User: The starting design is an antibody Fv against a glutaredoxin domain-containing protein from Bacillota.

Target: MEKKVVVYSSESCMYCKQAKEFLKENNIPYVEKNVSTDMEARKELMAKGHMGVPVIYVDDVEMVGFDKPKLKELLGL

Starting design: VH: QVQLQQSGAELVKPGASVKISCKASGVTITRYIFNWVKQRPGKGLEWIGQIDPDDGDTNYNGKFKGKATLTADKSSSTAYMQLSSLSSEDSAVYFCARDLDDYFEGGAAYWGQGTSVTVSS VL: DIQMTQTTSSLSASLGDRVTISCRASQDLLFMLNWYQQKPDGTVKLLIYYILNLHSGVPSRFSGSGSGTDYSLTISNLEQEDIATYFCQQTLGEPFTFGGGTKLEIK

Co-folded model of the target and the binder:
């Protein structure tokens, strides 16, 4: 079964761009929640106690920032 | 402990180029983005651009496109900024600064000591 | 470009005072507002990132607040070492612009 991946991002975020590029290169589908353009995404992220991006979820596992080795591990790559 | 050491002051003539170095120690330079900032007296701080030293990807303030070129050398843990076609408006102190981490972009946590560039006609 | 305004360019206060430095943005910054300290010798340090988070090693007398377009840096018990110029910076959109700075002096 494919894992659910959600990326909280912002409009001008190079680390977010790198995370999304990594996911695309590995053919991992993901949902992007852009806090710059989506007020509900901003509210969700802040309610989770985060005031920064990226924040990435692989199923129920939270990853703060883009730690490429950790993301590879979570995705079984 | 992260430390950024910049190259020394430059006194140059109009039309020349200068290349400023920023050597990182205490951490590899490849994980985190480096920023460059210009400071002229009376003009405050201006963000020049940023570079990901891992793949060389850059973003520039449009004001500095064509003026500044950012590069990095992984093997020497050094980021570089080249300023071309120098004029008196380029006389300033230039800082390199590394992001705090990969969660917090553009927030420059570790600053070099600054490099003074003086363009004399 | 997003404009960052620090209307107070210079501010004098006494040791032990509570000092507030203001910063206004031309648009909502969400949470992407930072504060920096530049000492008289030119060294620059990050104080606060993303409105209210103290960088490691920054004394707890420093705090940040604000939302939308209006932001503040507060020093609750001014000390001699706090003589510096303070800059806000937005990182919502490129170019990542800075405020003009507020020079803090001890009278």
């Amino acid at each position: 079964m494919e894992k659910k991946v959600v990326v909280y991002s912002s409009e001008s975020c190079m680390y977010c761009k790198q995370a999304k590029e990594f996911l695309k290169e590995n053919n991992i589908p993901y949902v992007e929640k852009n806090v710059s353009t989506d007020m509900e995404a901003r509210k969700e992220l802040m309610a989770k106690g985060h005031m920064g991006v990226p924040v990435i979820y692989v199923d129920d596992v939270e990853m703060v920032g883009f730690d490429k080795p950790k993301l590879k591990e979570l995705l079984g790559l | 402990q992260v430390q950024l050491q910049q190259s020394g002051a430059e006194l140059v003539k109009p039309g020349a180029s200068v290349k400023i170095s920023c050597k990182a120690s205490g951490v590899t330079i490849t994980r985190y983005i480096f920023n460059w900032v210009k400071q002229r007296p009376g003009k405050g701080l201006e963000w020049i651009g940023q570079i990901d030293p891992d793949d060389g990807d850059t973003n520039y303030n449009g004001k500095f496109k064509g003026k500044a070129t950012l590069t990095a050398d992984k093997s020497s843990s050094t980021a570089y900024m080249q300023l071309s076609s120098l004029s008196s408006e380029d006389s300033a102190v230039y800082f390199c600064a590394r992001d705090l981490d990969d969660y917090f972009e553009g927030g420059a946590a570790y600053w070099g000591q600054g490099t003074s560039v003086t363009v004399s006609s | 470009d997003i404009q960052m305004t620090q209307t107070t360019s210079s501010l004098s206060a006494s040791l032990g005072d509570r000092v507030t430095i203001s910063c206004r943005a031309s648009q909502d910054l969400l949470f992407m507002l930072n504060w920096y300290q530049q000492k008289p010798d030119g060294t620059v340090k990050l104080l606060i990132y993303y409105i209210l988070n103290l960088h490691s090693g920054v004394p707890s007398r420093f705090s940040g607040s604000g939302s939308g377009t209006d932001y503040s840096l507060t020093i609750s018990n001014l000390e001699q070492e706090d003589i510096a110029t303070y800059f806000c910076q937005q990182t919502l959109g490129e170019p990542f612009t800075f405020g003009g700075g507020t020079k803090l002096e001890i009278k």

How does it sit?

Advisor: The heavy chain covers target M14 and Y15 and reaches the loop at G65, while the light chain lies against target V35, R42, M51 and G52. All structures and outcomes here are a model's unverified predictions. Binder residues carry H: or L:, target residues have no prefix, and numbering runs sequentially along each chain.

User: What do H:Y103A, L:L30Q and L:M32G do?

Advisor: They are predicted to be deleterious. In CDR-H3, H:Y103 hydrogen-bonds to the M51 and G52 backbone, which alanine's side chain cannot do. In CDR-L1, L:L30 rests on V35 and R42, and L:M32 on S10. The variant has no reliable pose, so lost packing is only a plausible cause.

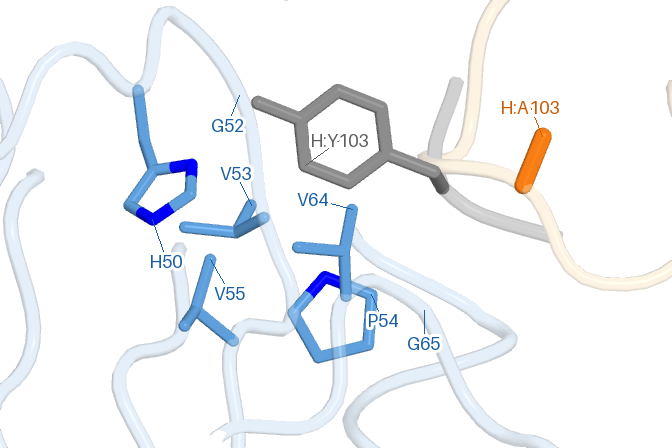
H:Y103A near target G52, V53 and V64, with the old side chain gray, the new one orange and the target blue. Throughout, dashed lines are the polar contacts of just the one model drawn; some don't hold up in repeat predictions, and the text doesn't count them.

User: And H:D102F, L:L30T and L:F31L?

Advisor: This variant is inferior by the score. It puts a bulky ring where H:D102 meets Y15 and G65, and shrinks both CDR-L1 residues touching V35. Crowding or looser packing could be responsible, but its placement is uncertain.

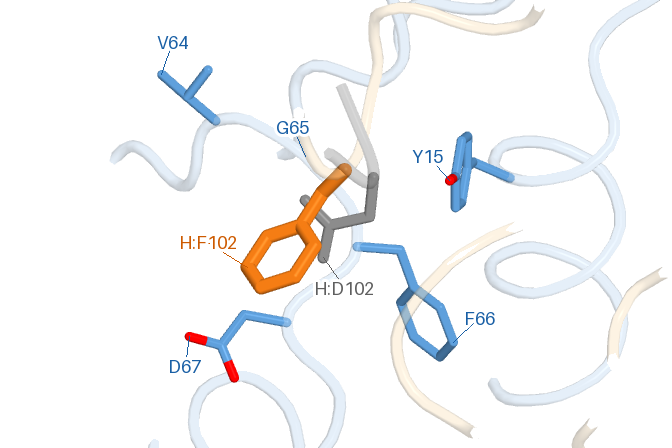
H:D102F beside target Y15 and G65.

User: What about L:L30S, L:F31I and L:L52I?

Advisor: The set is predicted to be deleterious. L:F31 lies across V35, L45, M51 and G52, with L:L30 also on V35 and CDR-L2's L:L52 on M51. Smaller or differently branched residues may cover this greasy patch poorly, though no dependable pose shows it.

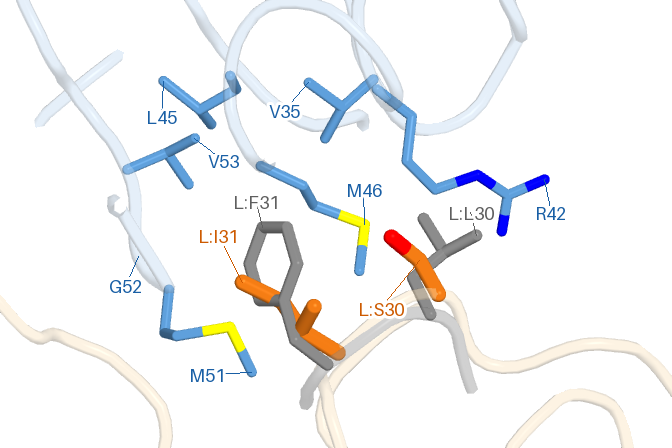
L:F31I and L:L30S near target V35, R42 and M51.

User: How do H:R31H, L:L30K and L:Y50N fare?

Advisor: By the score, they are inferior. H:R31 in CDR-H1 only grazes Y15 and D67. Lysine at L:30 might repel R42, and L:Y50N removes a ring from M51 and G52, but the new contacts are unresolved.

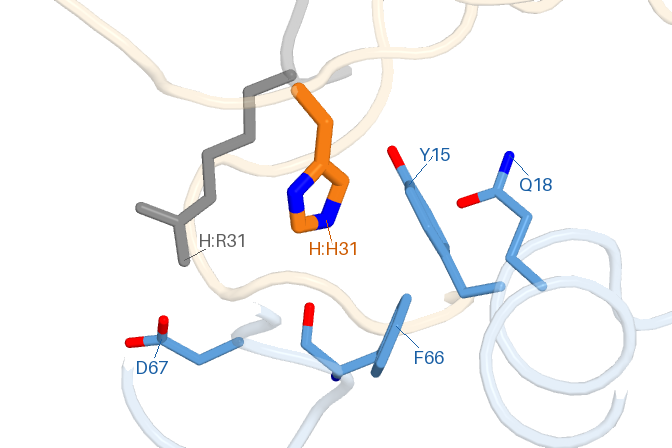
H:R31H near target Y15 and D67.

User: What of H:D101T, L:D28V and L:T91D?

Advisor: They are predicted to be deleterious, so the start remains the working design. H:D101 has a backbone hydrogen bond to Y15, and L:T91 skims S12. Valine cannot keep L:D28's salt bridge to R42, a possible cause that the uncertain pose leaves open.

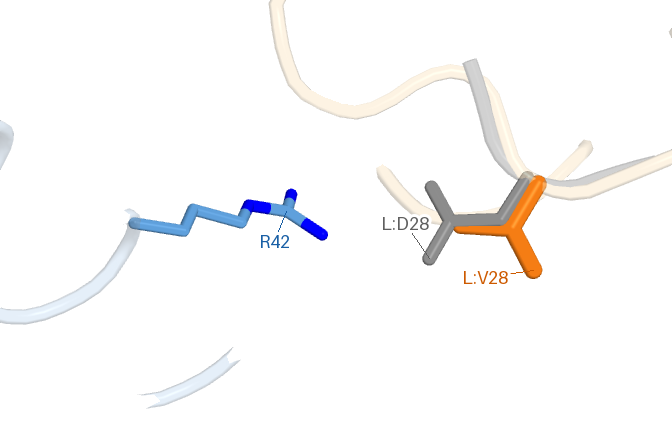
L:D28V by target R42, with the variant laid onto the earlier pose.

User: And H:D102P, L:G93Y and L:E94D?

Advisor: This combination is predicted to be strongly beneficial and becomes the working design. Both CDR-L3 positions previously just brush S12. Now L:Y93 lies against E11 and S36, and L:D94 makes a backbone hydrogen bond to S12. Proline gives up most of H:D102's contact with Y15 and G65, but may stiffen CDR-H3. The gains seem to outweigh lost hydrogen bonds to M14 and Y15, though no single mutation can take the credit.

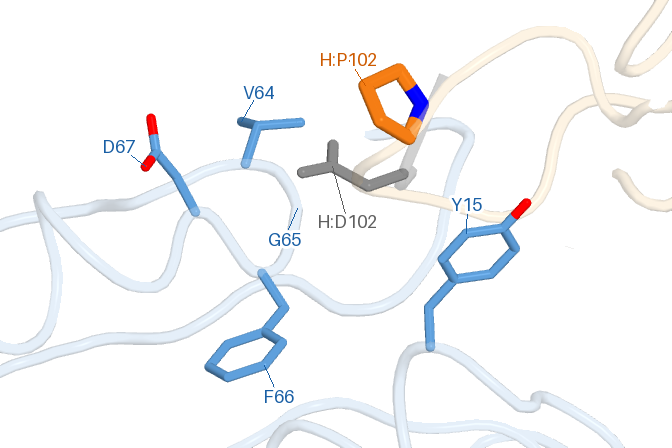
H:D102P near target Y15, G65 and F66.

User: What happens with H:Y103F, L:D28N and L:Y93V?

Advisor: The result is far inferior by the score. In the working design, H:Y103 now lies along G65, F66 and D67. The variant removes its hydroxyl, the charge facing R42 and the ring on E11 and S36. Without a trustworthy pose, any could be responsible.

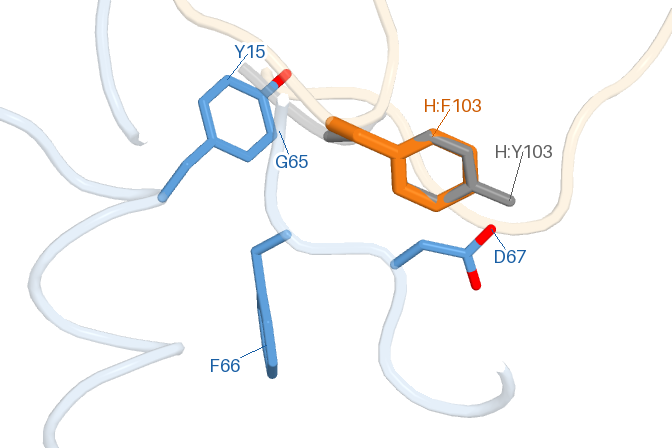
H:Y103F beside target G65, F66 and D67.

User: How about L:F31L, L:L92I and L:Y93V?

Advisor: They are predicted to be strongly deleterious. L:F31 covers L45, M46, M51 and G52, while L:L92 and L:Y93 both meet S36. Side chains that branch near the backbone may fit CDR-L3 badly, but the model cannot place this variant with confidence.

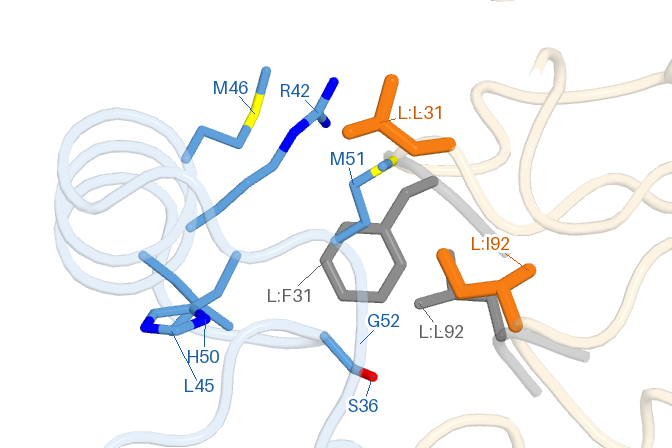
L:F31L and L:L92I near target S36, M46 and M51.

User: And H:D101I, L:F31A and L:Y93N?

Advisor: By the score, this variant is far inferior. H:I101 loses the backbone bond to Y15, L:A31 touches R42 instead of the methionine patch, and L:N93 hardly reaches E11 and S12. The H:D57 salt bridge to K17 and H:D99 hydrogen bond to Y15 also disappear, suggesting a wider disturbance.

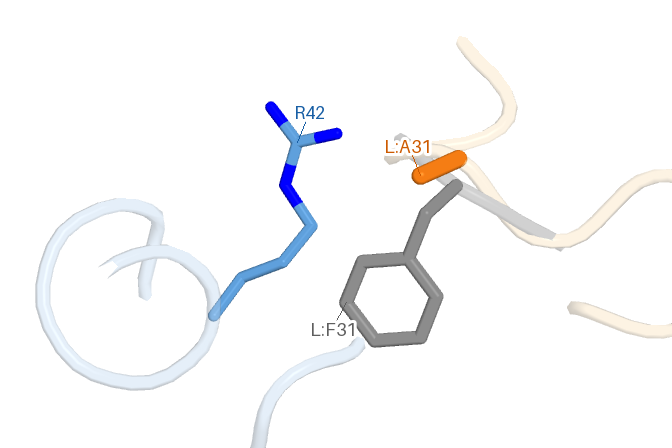
L:F31A by target R42, with the old binder laid onto the new pose.

User: What do L:Y50A and L:F96Y do?

Advisor: The pair is predicted to be neutral and is not kept. L:A50 holds M51 but loses G52, while L:Y96 stays on S12 and adds a hydrogen bond to its backbone. The effects may cancel, or both may be small.

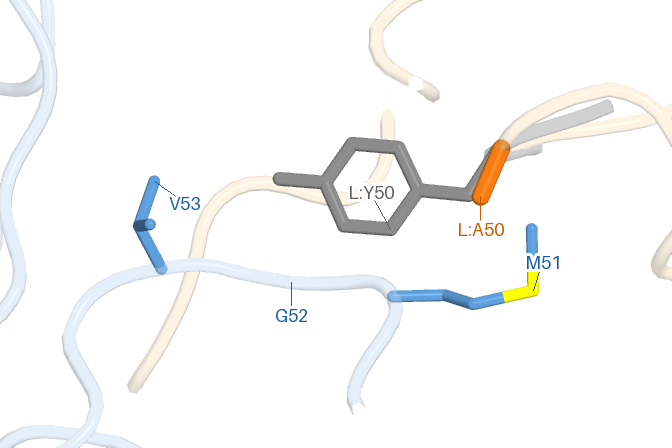
L:Y50A beside target M51 and G52.

User: What about H:Q50L, H:D57I and H:F104Y?

Advisor: These are predicted to be strongly deleterious. In CDR-H2, H:Q50 and H:D57 both touch M14, and H:D57 pairs with K17, though close to the like-charged E21. H:F104 only skirts Y15, V53, P54 and G65. Losing the K17 pairing could matter, but no clear pose emerges.

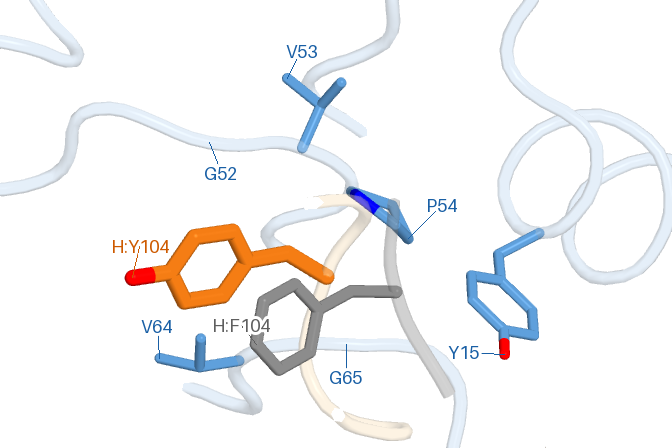
H:F104Y near target Y15, V53 and P54.

User: And L:Y93R with L:D94E?

Advisor: That pair is inferior by the score. Glutamate preserves the contacts with S12, whereas arginine loses tyrosine's packing against E11 and S36. The missing ring is the likelier cause, though it is not isolated.

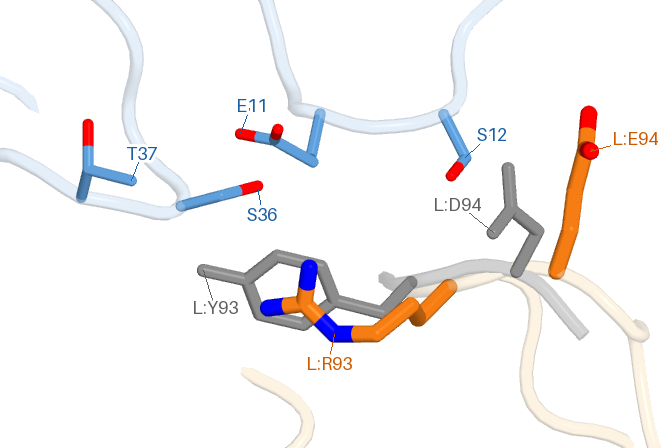
L:Y93R and L:D94E near target E11, S12 and S36.

User: How do L:F31P and L:N53K fare?

Advisor: They are predicted to be beneficial, and both enter the working design. Proline keeps only M51 of phenylalanine's partners, and L:K53 grazes M51 where asparagine has no stable contact. L:D28 gains a backbone hydrogen bond to R42 and L:M32 reaches G52, while L:L30 leaves V35. Proline may shape CDR-L1 in a way that repays the lost packing.

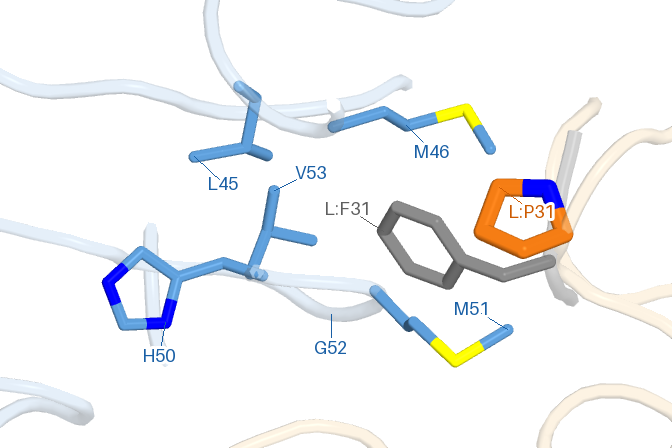
L:F31P near target M46, M51 and G52.

User: What of H:N59D, H:Y103R, L:Y50F and L:F96W?

Advisor: The variant is superior by the score, and all four carry forward. H:R103 retains tyrosine's backbone bond to F66 and adds a salt bridge to D67. H:D59 turns a faint contact with S12 into a hydrogen bond. L:F50 still covers M51 and G52, and L:W96 still meets S12. The new polar pairings plausibly explain the gain.

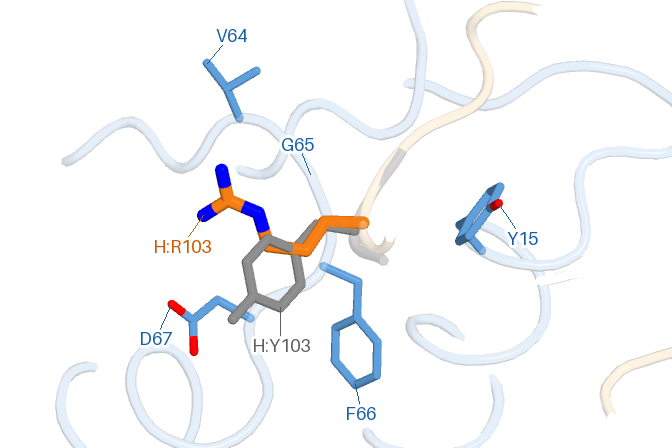
H:Y103R beside target G65, F66 and D67.

User: And H:D57M, H:F104W, L:P31L and L:L92S?

Advisor: Together they are predicted to be strongly deleterious. H:M57 keeps M14 but cannot pair with K17, although H:D59 takes over, and H:W104 settles against G65. L:L31 lacks proline's current contact with R42, and L:S92 keeps a backbone bond to S36 without leucine's packing on V35 and S36. Backbone bonding to R42 also shifts from L:D28 and L:L30 to L:L29, so the light chain may fit less well.

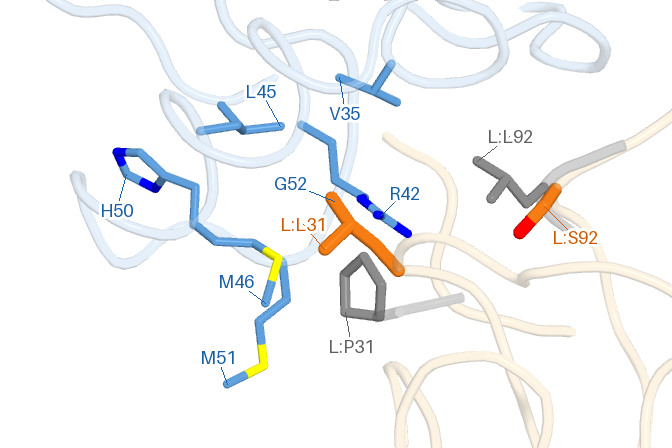
L:P31L and L:L92S near target V35, R42 and M46.

User: What happens with L:F50Y and L:L92D?

Advisor: By the score, they are far inferior. L:Y50 touches M51 and G52 as phenylalanine does. L:D92 abandons V35 and S36 for a backbone bond to S12, and L:D28 loses its salt bridge and hydrogen bond to R42. Putting a charge in place of leucine's nonpolar contact is the likelier problem.

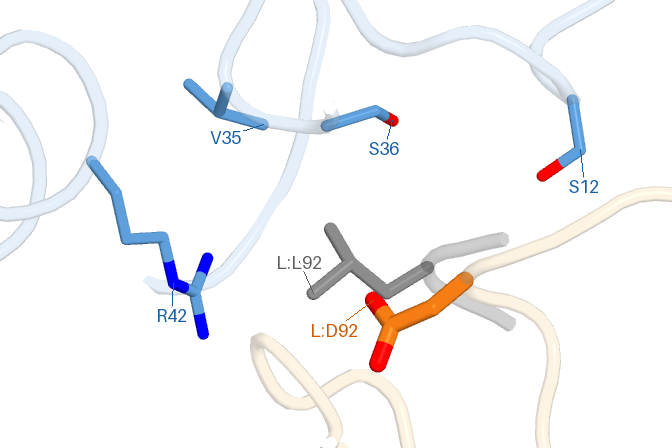
L:L92D near target S12, V35, S36 and R42.

User: Which design is best overall?

Advisor: It carries H:N59D, H:D102P, H:Y103R, L:F31P, L:Y50F, L:N53K, L:G93Y, L:E94D and L:F96W. It is far superior to the start by the score, with a confidently predicted interface.

Final design: VH: QVQLQQSGAELVKPGASVKISCKASGVTITRYIFNWVKQRPGKGLEWIGQIDPDDGDTDYNGKFKGKATLTADKSSSTAYMQLSSLSSEDSAVYFCARDLDPRFEGGAAYWGQGTSVTVSS VL: DIQMTQTTSSLSASLGDRVTISCRASQDLLPMLNWYQQKPDGTVKLLIYFILKLHSGVPSRFSGSGSGTDYSLTISNLEQEDIATYFCQQTLYDPWTFGGGTKLEIK

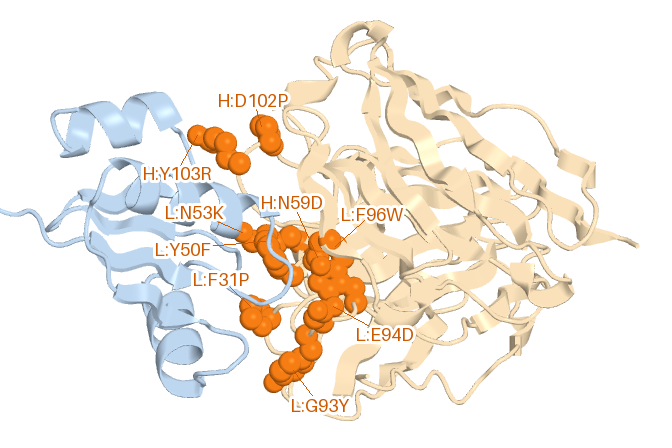
The final complex, with the target pale blue, the binder pale orange and side chains that differ from the start as orange spheres.

User: What does this target want from a binder?

Advisor: The predictions favor enclosing M14 and Y15 with nonpolar H:I33 and polar H:Q50, H:D99 and H:E105, ringed by complementary charges: H:D57 for K17, H:R103 for D67 and L:D28 for R42. Around S12, they favor hydrogen bonds from H:D59 and L:D94, with an aromatic at L:96. Leucine at L:92 and tyrosine at L:93 suit the loop at S36, while proline at L:31 and a ring at L:50 suit M51.

They disfavor variants that remove the acids facing K17 and R42, make L:30 or L:92 polar, or take the ring from L:93. Because the mutations always come in groups, each of these preferences remains an inference.